Edits to a minibinder against a bacterial four helix bundle protein

The target was a bacterial four helix bundle protein.

Target sequence: MRPEVKVLRLKAKVEFEIEEPGKSFENLNVWKRSCRLAVSVYQALGNFPDRSLKDQMTRAVVSIASNIAEGHERNSPKDFIRFLRIAKGSTGELKTQLYIAQAIGYLGKEACDPLAQECREISAMIQGLIRSIPTDKPKASDKTHILQQL

Starting binder sequence: SEEAARALEEFLEQLEETARRRKSPPSRLFRGFPAAVASSGGDPDEAFAKLDSIESEEDADRLVREARRS

Predicted complex (target, then binder):
């Protein structure tokens, strides 16, 4: 399929999107890295001998990028965290699959190590994002006030 | 390189399938990478340069609007 035809199909799909208000810089940065990781993985797996393992690895890496982006659009902190946890789980899945591919001789160490390291870094960034999102818990001042009354 | 272009094409195909499976509009950031590719005419090096230039959601929105016009 020619790139122009694919580009036209993508444009048609984006035409119906609804705009959402402001987003954090850190979430944007981890999303960019996940997209670059995805292309790097597809490139590393070009003529990969095991179709089933390739399919699993490519689905895992796409899941990282897509769930970060979906969480970014959520208005609920609980939903945002849920999508980020799915993305983080996918980083672990992909890293494991990369090491399996290396162990069975289908992926060289020079290709595998940078990809596995990027999985670890993206996972840490996602965890940092999750920790930074406020939860629906009582304020510290409310708790302190109650204790002072006793 | 031709390898990078093929990798980009395969990733875009999987993004399309993921969006179709969800049966809901993709997020703004989810659309940003395809928009960067569309704005670059499918050239991987230019697509990543446009991706790196996104510093805010407004930048991503601008790329999507530009992709719709071209």
């Amino acid at each position: 399929m020619r790139p122009e035809v694919k580009v036209l199909r993508l444009k048609a799909k984006v035409e119906f999107e609804i705009e959402e208000p402001g987003k954090s810089f850190e979430n944007l940065n981890v999303w960019k890295r996940s997209c670059r990781l995805a292309v790097s993985v597809y490139q590393a797996l070009g003529n990969f001998p095991d179709r089933s393992l390739k399919d699993q690895m490519t689905r895992a890496v796409v899941s990282i990028a897509s769930n970060i982006a979906e969480g970014h659009e959520r208005n609920s902190p609980k939903d945002f965290i849920r999508f980020l946890r799915i993305a983080k789980g996918s980083t672990g899945e992909l890293k494991t699959q990369l090491y399996i591919a290396q162990a069975i001789g289908y992926l060289g160490k020079e290709a595998c190590d940078p990809l596995a390291q990027e999985c670890r870094e993206i996972s840490a960034m996602i965890q940092g994002l999750i920790r930074s999102i406020p939860t629906d818990k009582p304020k510290a001042s409310d708790k302190t006030h109650i204790l002072q009354q006793l | 390189s031709e390898e990078a272009a093929r990798a980009l094409e395969e990733f875009l195909e999987q993004l399309e399938e993921t969006a179709r499976r969800r049966k809901s509009p993709p997020s703004r950031l989810f659309r940003g990478f395809p928009a960067a590719v569309a704005s670059s005419g499918g050239d991987p090096d230019e697509a990543f340069a446009k991706l790196d230039s996104i510093e805010s959601e407004e930048d991503a929105d601008r790329l999507v609007r530009e992709a719709r016009r071209s």

All structures and binding outcomes described here were computed rather than measured.

1. P34W replaced a proline in the binder's third helix that had no lasting contact with the target. Predicted affinity fell, and the starting design remained the running best. The variant could not be placed reliably on the target. A bulky tryptophan may have disturbed the binder's local shape, but no contacts were available to test that idea.

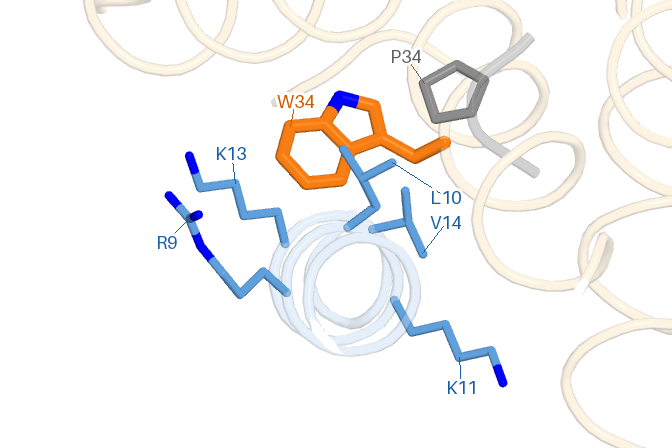
P34W overlaid on the earlier pose near target Arg9, Leu10, Lys11, Lys13 and Val14, with the old side chain gray, the new one orange and target residues blue. Only one of the repeated predictions is pictured each time, with dashes for its possible hydrogen bonds; only those that persist from model to model count as bonds in the text.

2. In F33Y+D61A+R65K, only binder Phe33 had been touching the target, at Trp31 and Cys35. The edits lowered predicted affinity and were dropped. The binding position became uncertain. Tyrosine's hydroxyl may have suited that nonpolar patch poorly, though the other edits could have mattered too.

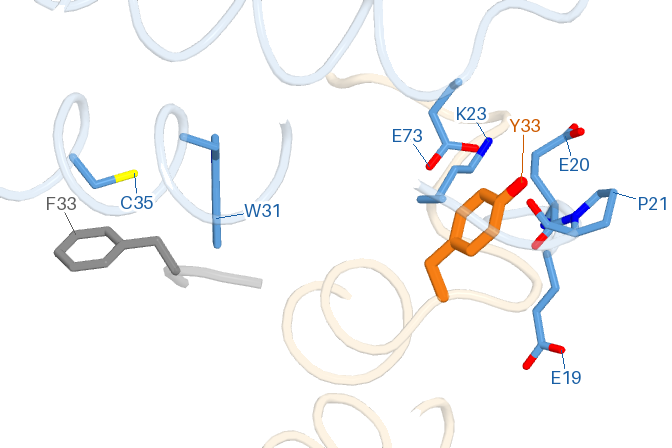
F33Y overlaid on the earlier pose, with target residues including Trp31, Cys35 and Glu73.

3. A7Q+R31E+F48Y changed binder Ala7, which lay against target Tyr42 and Gln43, and binder Phe48, which met target Arg36 and Val39. Binder Arg31 had no regular partner. Predicted affinity fell, so the starting design stayed. No dependable pose emerged, and the added polarity at two contact sites could not be separated from the charge reversal.

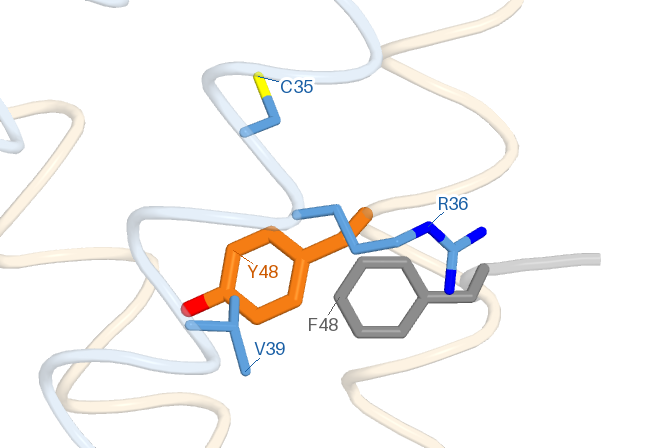
F48Y overlaid on the earlier pose beside target Cys35, Arg36 and Val39.

4. P44I replaced a proline in the binder's fourth helix that made no sustained target contact. Predicted affinity rose sharply, and this became the running best. Ile44 rested against target Cys35 and Arg36 in a shifted pose. Binder Asp45 and Asp52 gained salt bridges to target Arg36 and Lys32, respectively, while binder Phe48 left target Val39. The branched hydrophobic side chain probably helped seat this helix against the target.

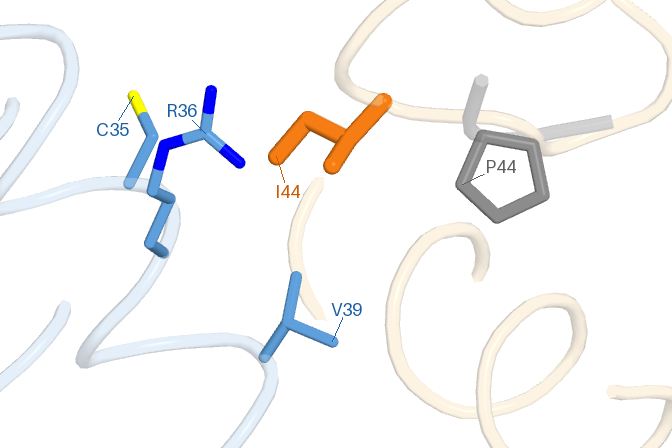
P44I with target Cys35, Arg36 and Val39, the old binder overlaid on the new pose.

5. E10Y+L15Y+S24K altered binder Glu10, against target Tyr42; binder Leu15, against target Ser66; and binder Ser24, hydrogen bonded to target Glu70. A large fall in predicted affinity ruled the set out. Tyr10 touched target Tyr42 and Lys54, Tyr15 only grazed target Val62, and Lys24 came near target Arg74. Repulsion between those last two and the loss of some first-helix packing may both have contributed.

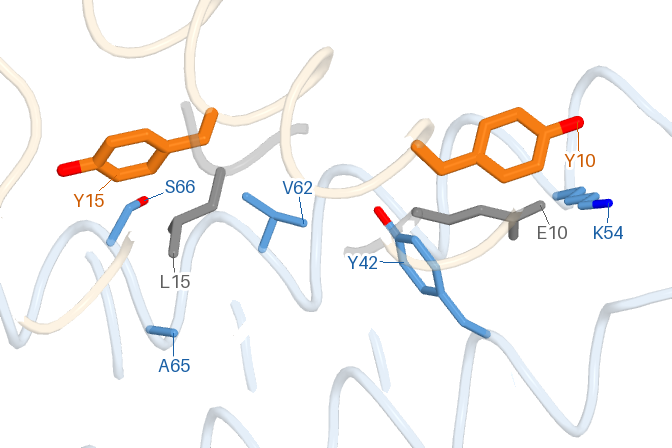
E10Y and L15Y with target Tyr42, Lys54, Val62, Ala65 and Ser66.

6. P25G changed a proline in the binder's second helix with no persistent target contact. Predicted affinity fell steeply, and the proline was kept. Gly25 made no regular contact either, but the pose moved and binder Ile44 lost target Cys35 and Arg36. Proline's rigidity probably supported a backbone shape that flexible glycine could not hold.

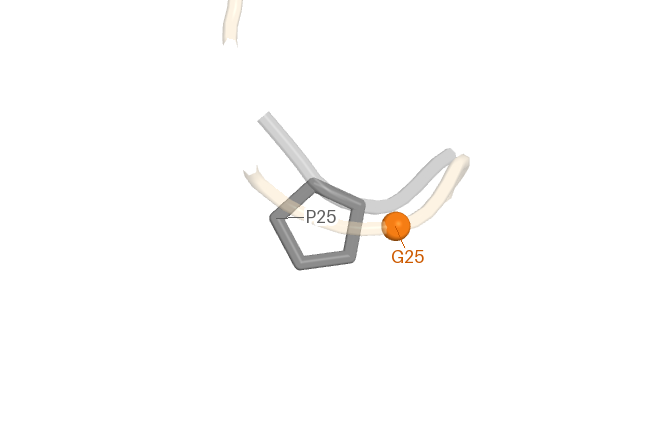
P25G, with no target residue near enough to be drawn.

7. A7N+R22N+D45Q changed three contacting binder residues. Ala7 touched target Val39, Tyr42 and Gln43; Arg22 hydrogen bonded to target Ser66 and Asn67 and paired with Glu70; and Asp45 paired with target Arg36. Predicted affinity fell greatly, leaving the running best unchanged. The variant had no trustworthy placement. Losing two salt bridges was a plausible cause, though no edit was isolated.

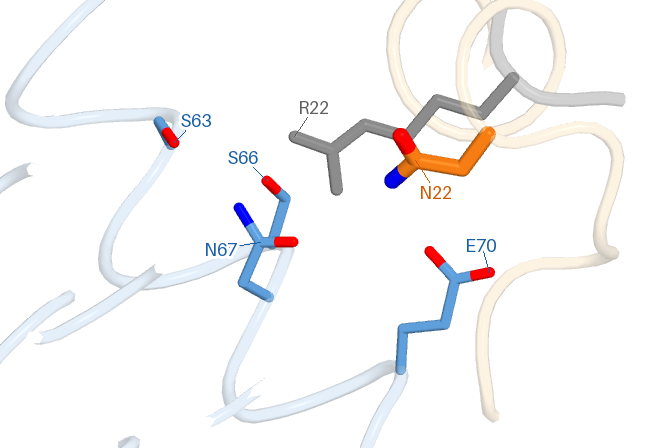
R22N overlaid on the earlier pose near target Ser63, Ser66, Asn67 and Glu70.

8. D45E lengthened the binder's acidic partner for target Arg36. Predicted affinity rose, and the edit was carried forward. Glu45 made the same salt bridge, so the contacts alone did not explain the gain. Glutamate's longer reach or greater preference for helices may have helped.

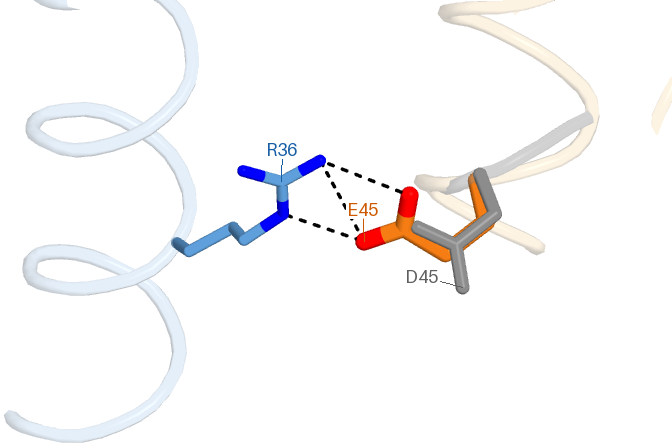
D45E beside target Arg36.

9. I44P restored the original proline in place of binder Ile44, which touched target Cys35 and Arg36. The result was a large fall in predicted affinity, so isoleucine stayed. Pro44 merely brushed target Val39, and binder Asp52 traded its salt bridge with target Lys32 for a backbone hydrogen bond. This mirrored trial 4 and again suggested that isoleucine seated the helix better.

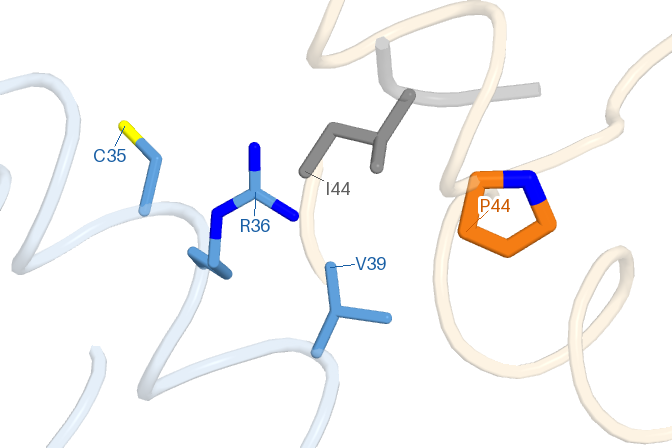
I44P with target Cys35, Arg36 and Val39.

10. A7L+L15R+I44A replaced binder Ala7, against target Tyr42 and Gln43; binder Leu15, against target Ala65 and Ser66; and binder Ile44, against target Cys35 and Arg36. Predicted affinity fell heavily, and none was kept. The pose was unresolved. Putting a charge beside target Ala65 and shortening Ile44 could each have spoiled hydrophobic packing, while Leu7's effect remained unknown.

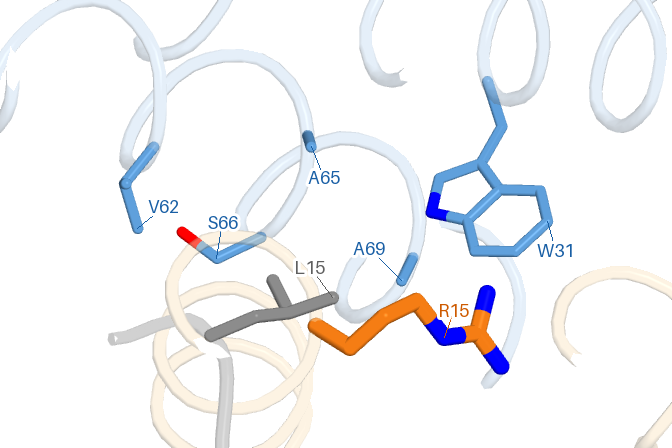
L15R overlaid on the earlier pose near target Trp31, Val62, Ala65, Ser66 and Ala69.

11. L29S put a small polar residue where binder Leu29 leaned on target Trp31. Predicted affinity dropped sharply, and the edit was set aside. The variant found no reliable position. With the surrounding residues unchanged, serine presumably removed hydrophobic contact that nothing else replaced.

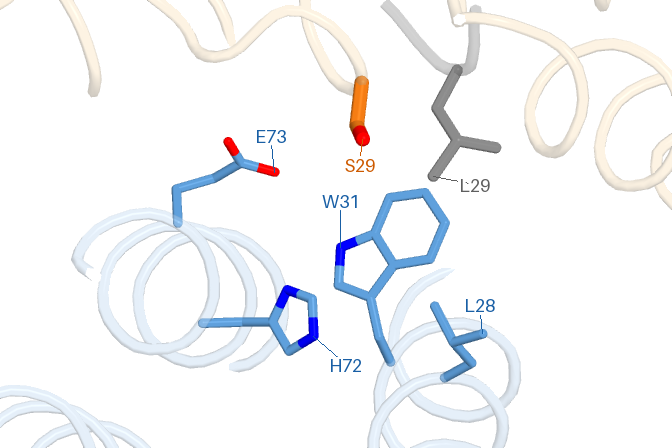
L29S with target Leu28, Trp31, His72 and Glu73.

12. F11W enlarged binder Phe11, which nestled among target Cys35, Ala38, Tyr42, Val62 and Ala65. Predicted affinity fell by a wide margin, so phenylalanine remained. No credible pose was obtained. The double ring of tryptophan was probably too large for this mostly hydrophobic pocket.

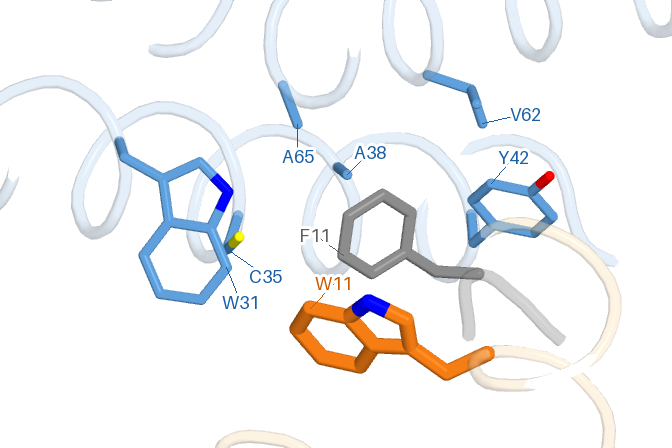
F11W overlaid on the earlier pose among target Trp31, Cys35, Ala38, Tyr42, Val62 and Ala65.

13. A4D+Q14R+E57P changed binder Ala4, which skimmed target Val39 and Gln43; binder Gln14, which touched target Val62; and binder Glu57, which had no regular partner. The set was discarded after a large fall in predicted affinity. Asp4 hydrogen bonded to target Gln43, and Pro57 touched target Gly22. Arg14 formed a salt bridge with target Asp55 and a hydrogen bond with Thr58, but lay close to target Arg59. That repulsion, and binder Phe11 and Leu15 leaving target Ala65, may have outweighed the new polar contacts.

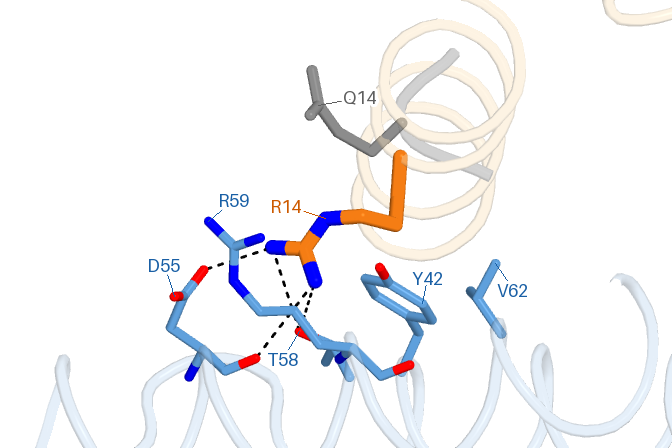
Q14R with target Tyr42, Asp55, Thr58, Arg59 and Val62, the old binder overlaid on the new pose.

14. E10Y, this time alone, replaced the binder glutamate lying against target Tyr42. Predicted affinity fell, and Glu10 was retained. Tyr10 touched the same tyrosine and gained no other partner. The contacts did not account for the loss.

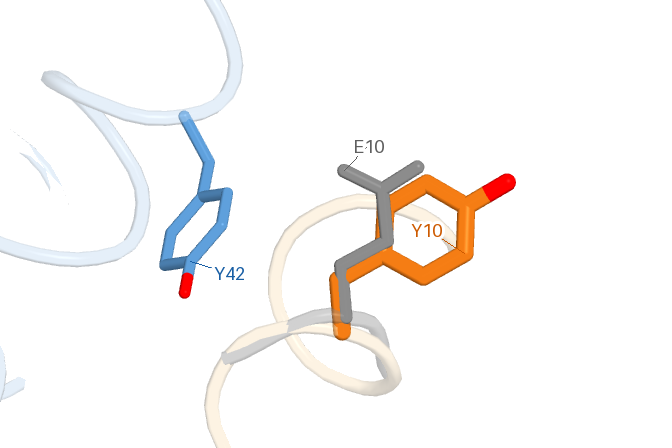
E10Y beside target Tyr42.

15. A7I+P26F+L29S changed binder Ala7, against target Tyr42 and Gln43; binder Pro26, lightly touching target Glu73; and binder Leu29, against target Trp31. Predicted affinity rose greatly, and all three edits entered the running best. Ile7 additionally reached target Val39, while Phe26 spread across target Phe25, Ser66, Ala69, Glu70 and Glu73. Ser29 touched target Phe25 and hydrogen bonded to Glu73. The pose shifted, and binder Arg31 and Gly32 gained backbone hydrogen bonds to target Glu26. Since L29S alone had lowered predicted affinity, its companions probably compensated for it or gave serine a new role, but neither was tested singly.

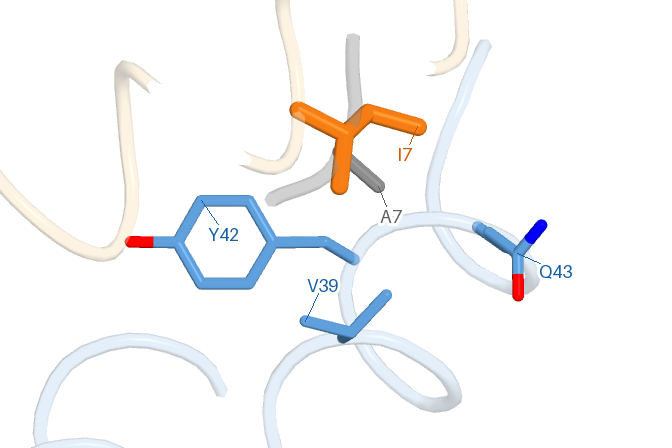
A7I with target Val39, Tyr42 and Gln43.

16. E10D shortened binder Glu10, still against target Tyr42, while preserving its charge. Predicted affinity fell steeply, and glutamate stayed. The binder's placement became doubtful. Aspartate may have reached the ring less well or weakened the helix. Taken with trial 14, this suggested that neither charge nor bulk alone sufficed here.

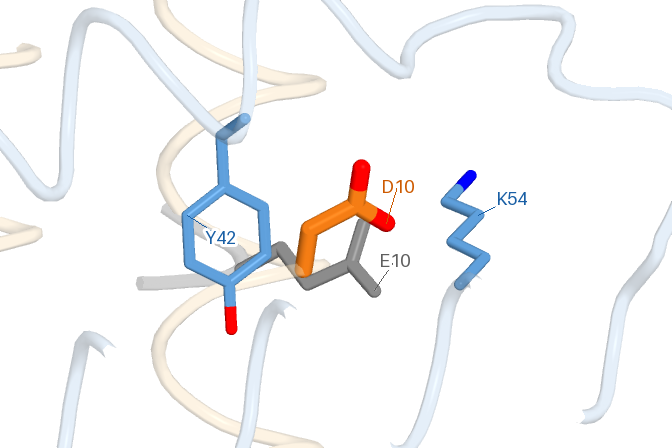
E10D with target Tyr42 and Lys54.

17. I54V trimmed a binder loop residue that touched target Glu26 and made a backbone hydrogen bond with target Lys32. A large fall in predicted affinity left isoleucine in place. Val54 instead touched target Lys23 and formed a backbone hydrogen bond there. As the pose moved, binder Ser29 lost target Phe25, and binder Arg31 and Gly32 lost their bonds to target Glu26. Isoleucine's extra carbon may have helped hold that arrangement together.

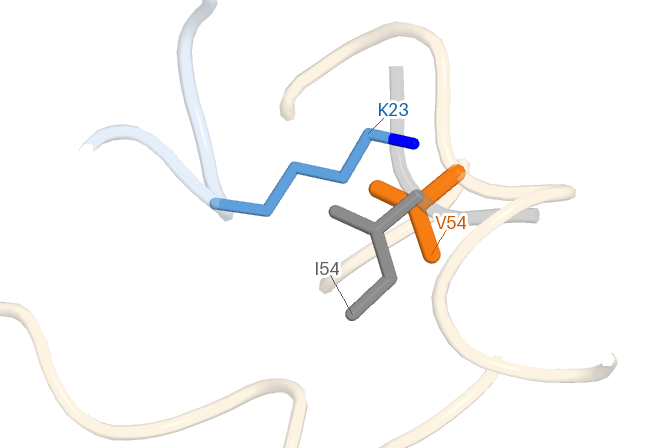
I54V with target Lys23, the old binder overlaid on the new pose.

18. L12T+Q14H+P25G changed binder Leu12, with no lasting target contact; binder Gln14, against target Val62; and binder Pro25, now against target Glu73. Predicted affinity fell sharply, and the set was not adopted. His14 hydrogen bonded to target Tyr42 and touched Arg59, while Thr12 and Gly25 had no regular partners. The pose shifted, separating binder Ile7 from target Val39 and binder Arg31 from target Glu26. Trial 6 made glycine a suspect, without clearing the other edits.

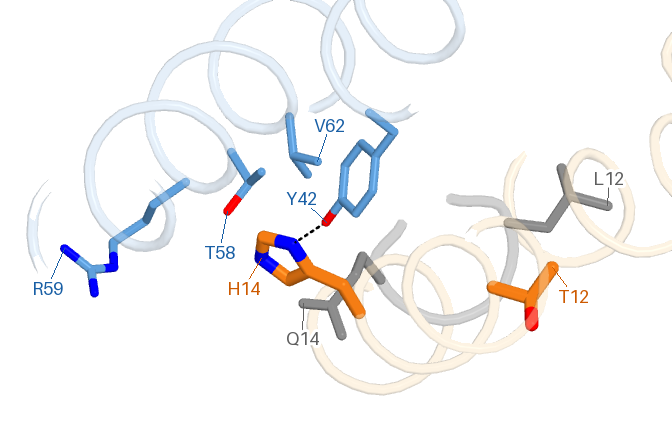
Q14H and L12T with target Tyr42, Thr58, Arg59 and Val62.

The best design overall came from trial 15 and carried A7I+P26F+L29S+P44I+D45E. Its predicted affinity was far above that of the starting design, and its interface was modelled with confidence.

Final binder sequence: SEEAARILEEFLEQLEETARRRKSPFSRSFRGFPAAVASSGGDIEEAFAKLDSIESEEDADRLVREARRS

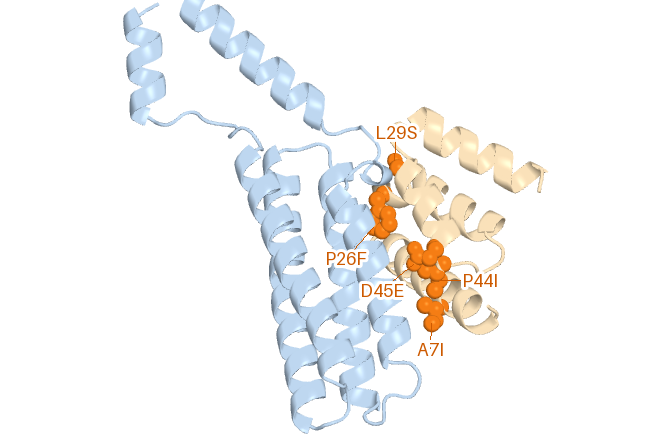
The whole final complex, with the target pale blue, the binder pale orange and side chains that differ from the start as orange spheres.

The predictions favored a hydrophobic center of closely fitted side chains. Binder Phe11 covered target Cys35, Ala38 and Val62, with binder Leu15 beside Ala65 and Ser66. Binder Phe30, Phe33 and Leu51 met target Trp31, while binder Ile7, Ile44 and Phe48 gathered around target Val39. Isoleucine was clearly preferred to proline at binder position 44, and to valine at 54. The aromatic Phe26 and small polar Ser29, both near target Phe25 and Glu73, were supported only as a set with Ile7.

Around that center, the favored design matched the target's charges, with binder Glu45 facing Arg36 and binder Arg22 facing Glu70. It also kept glutamate at binder position 10 against target Tyr42, a rigid proline at binder position 25, and backbone hydrogen bonds to target Glu26 and Lys32.

The predictions argued against tryptophan at binder position 11 or 34, glycine at 25, tyrosine or aspartate at 10, and serine at 29 without its accompanying edits. More tentatively, since the evidence came from combined edits, they disfavored positive charges near target Arg59 or Arg74 and the removal of the binder's salt bridges.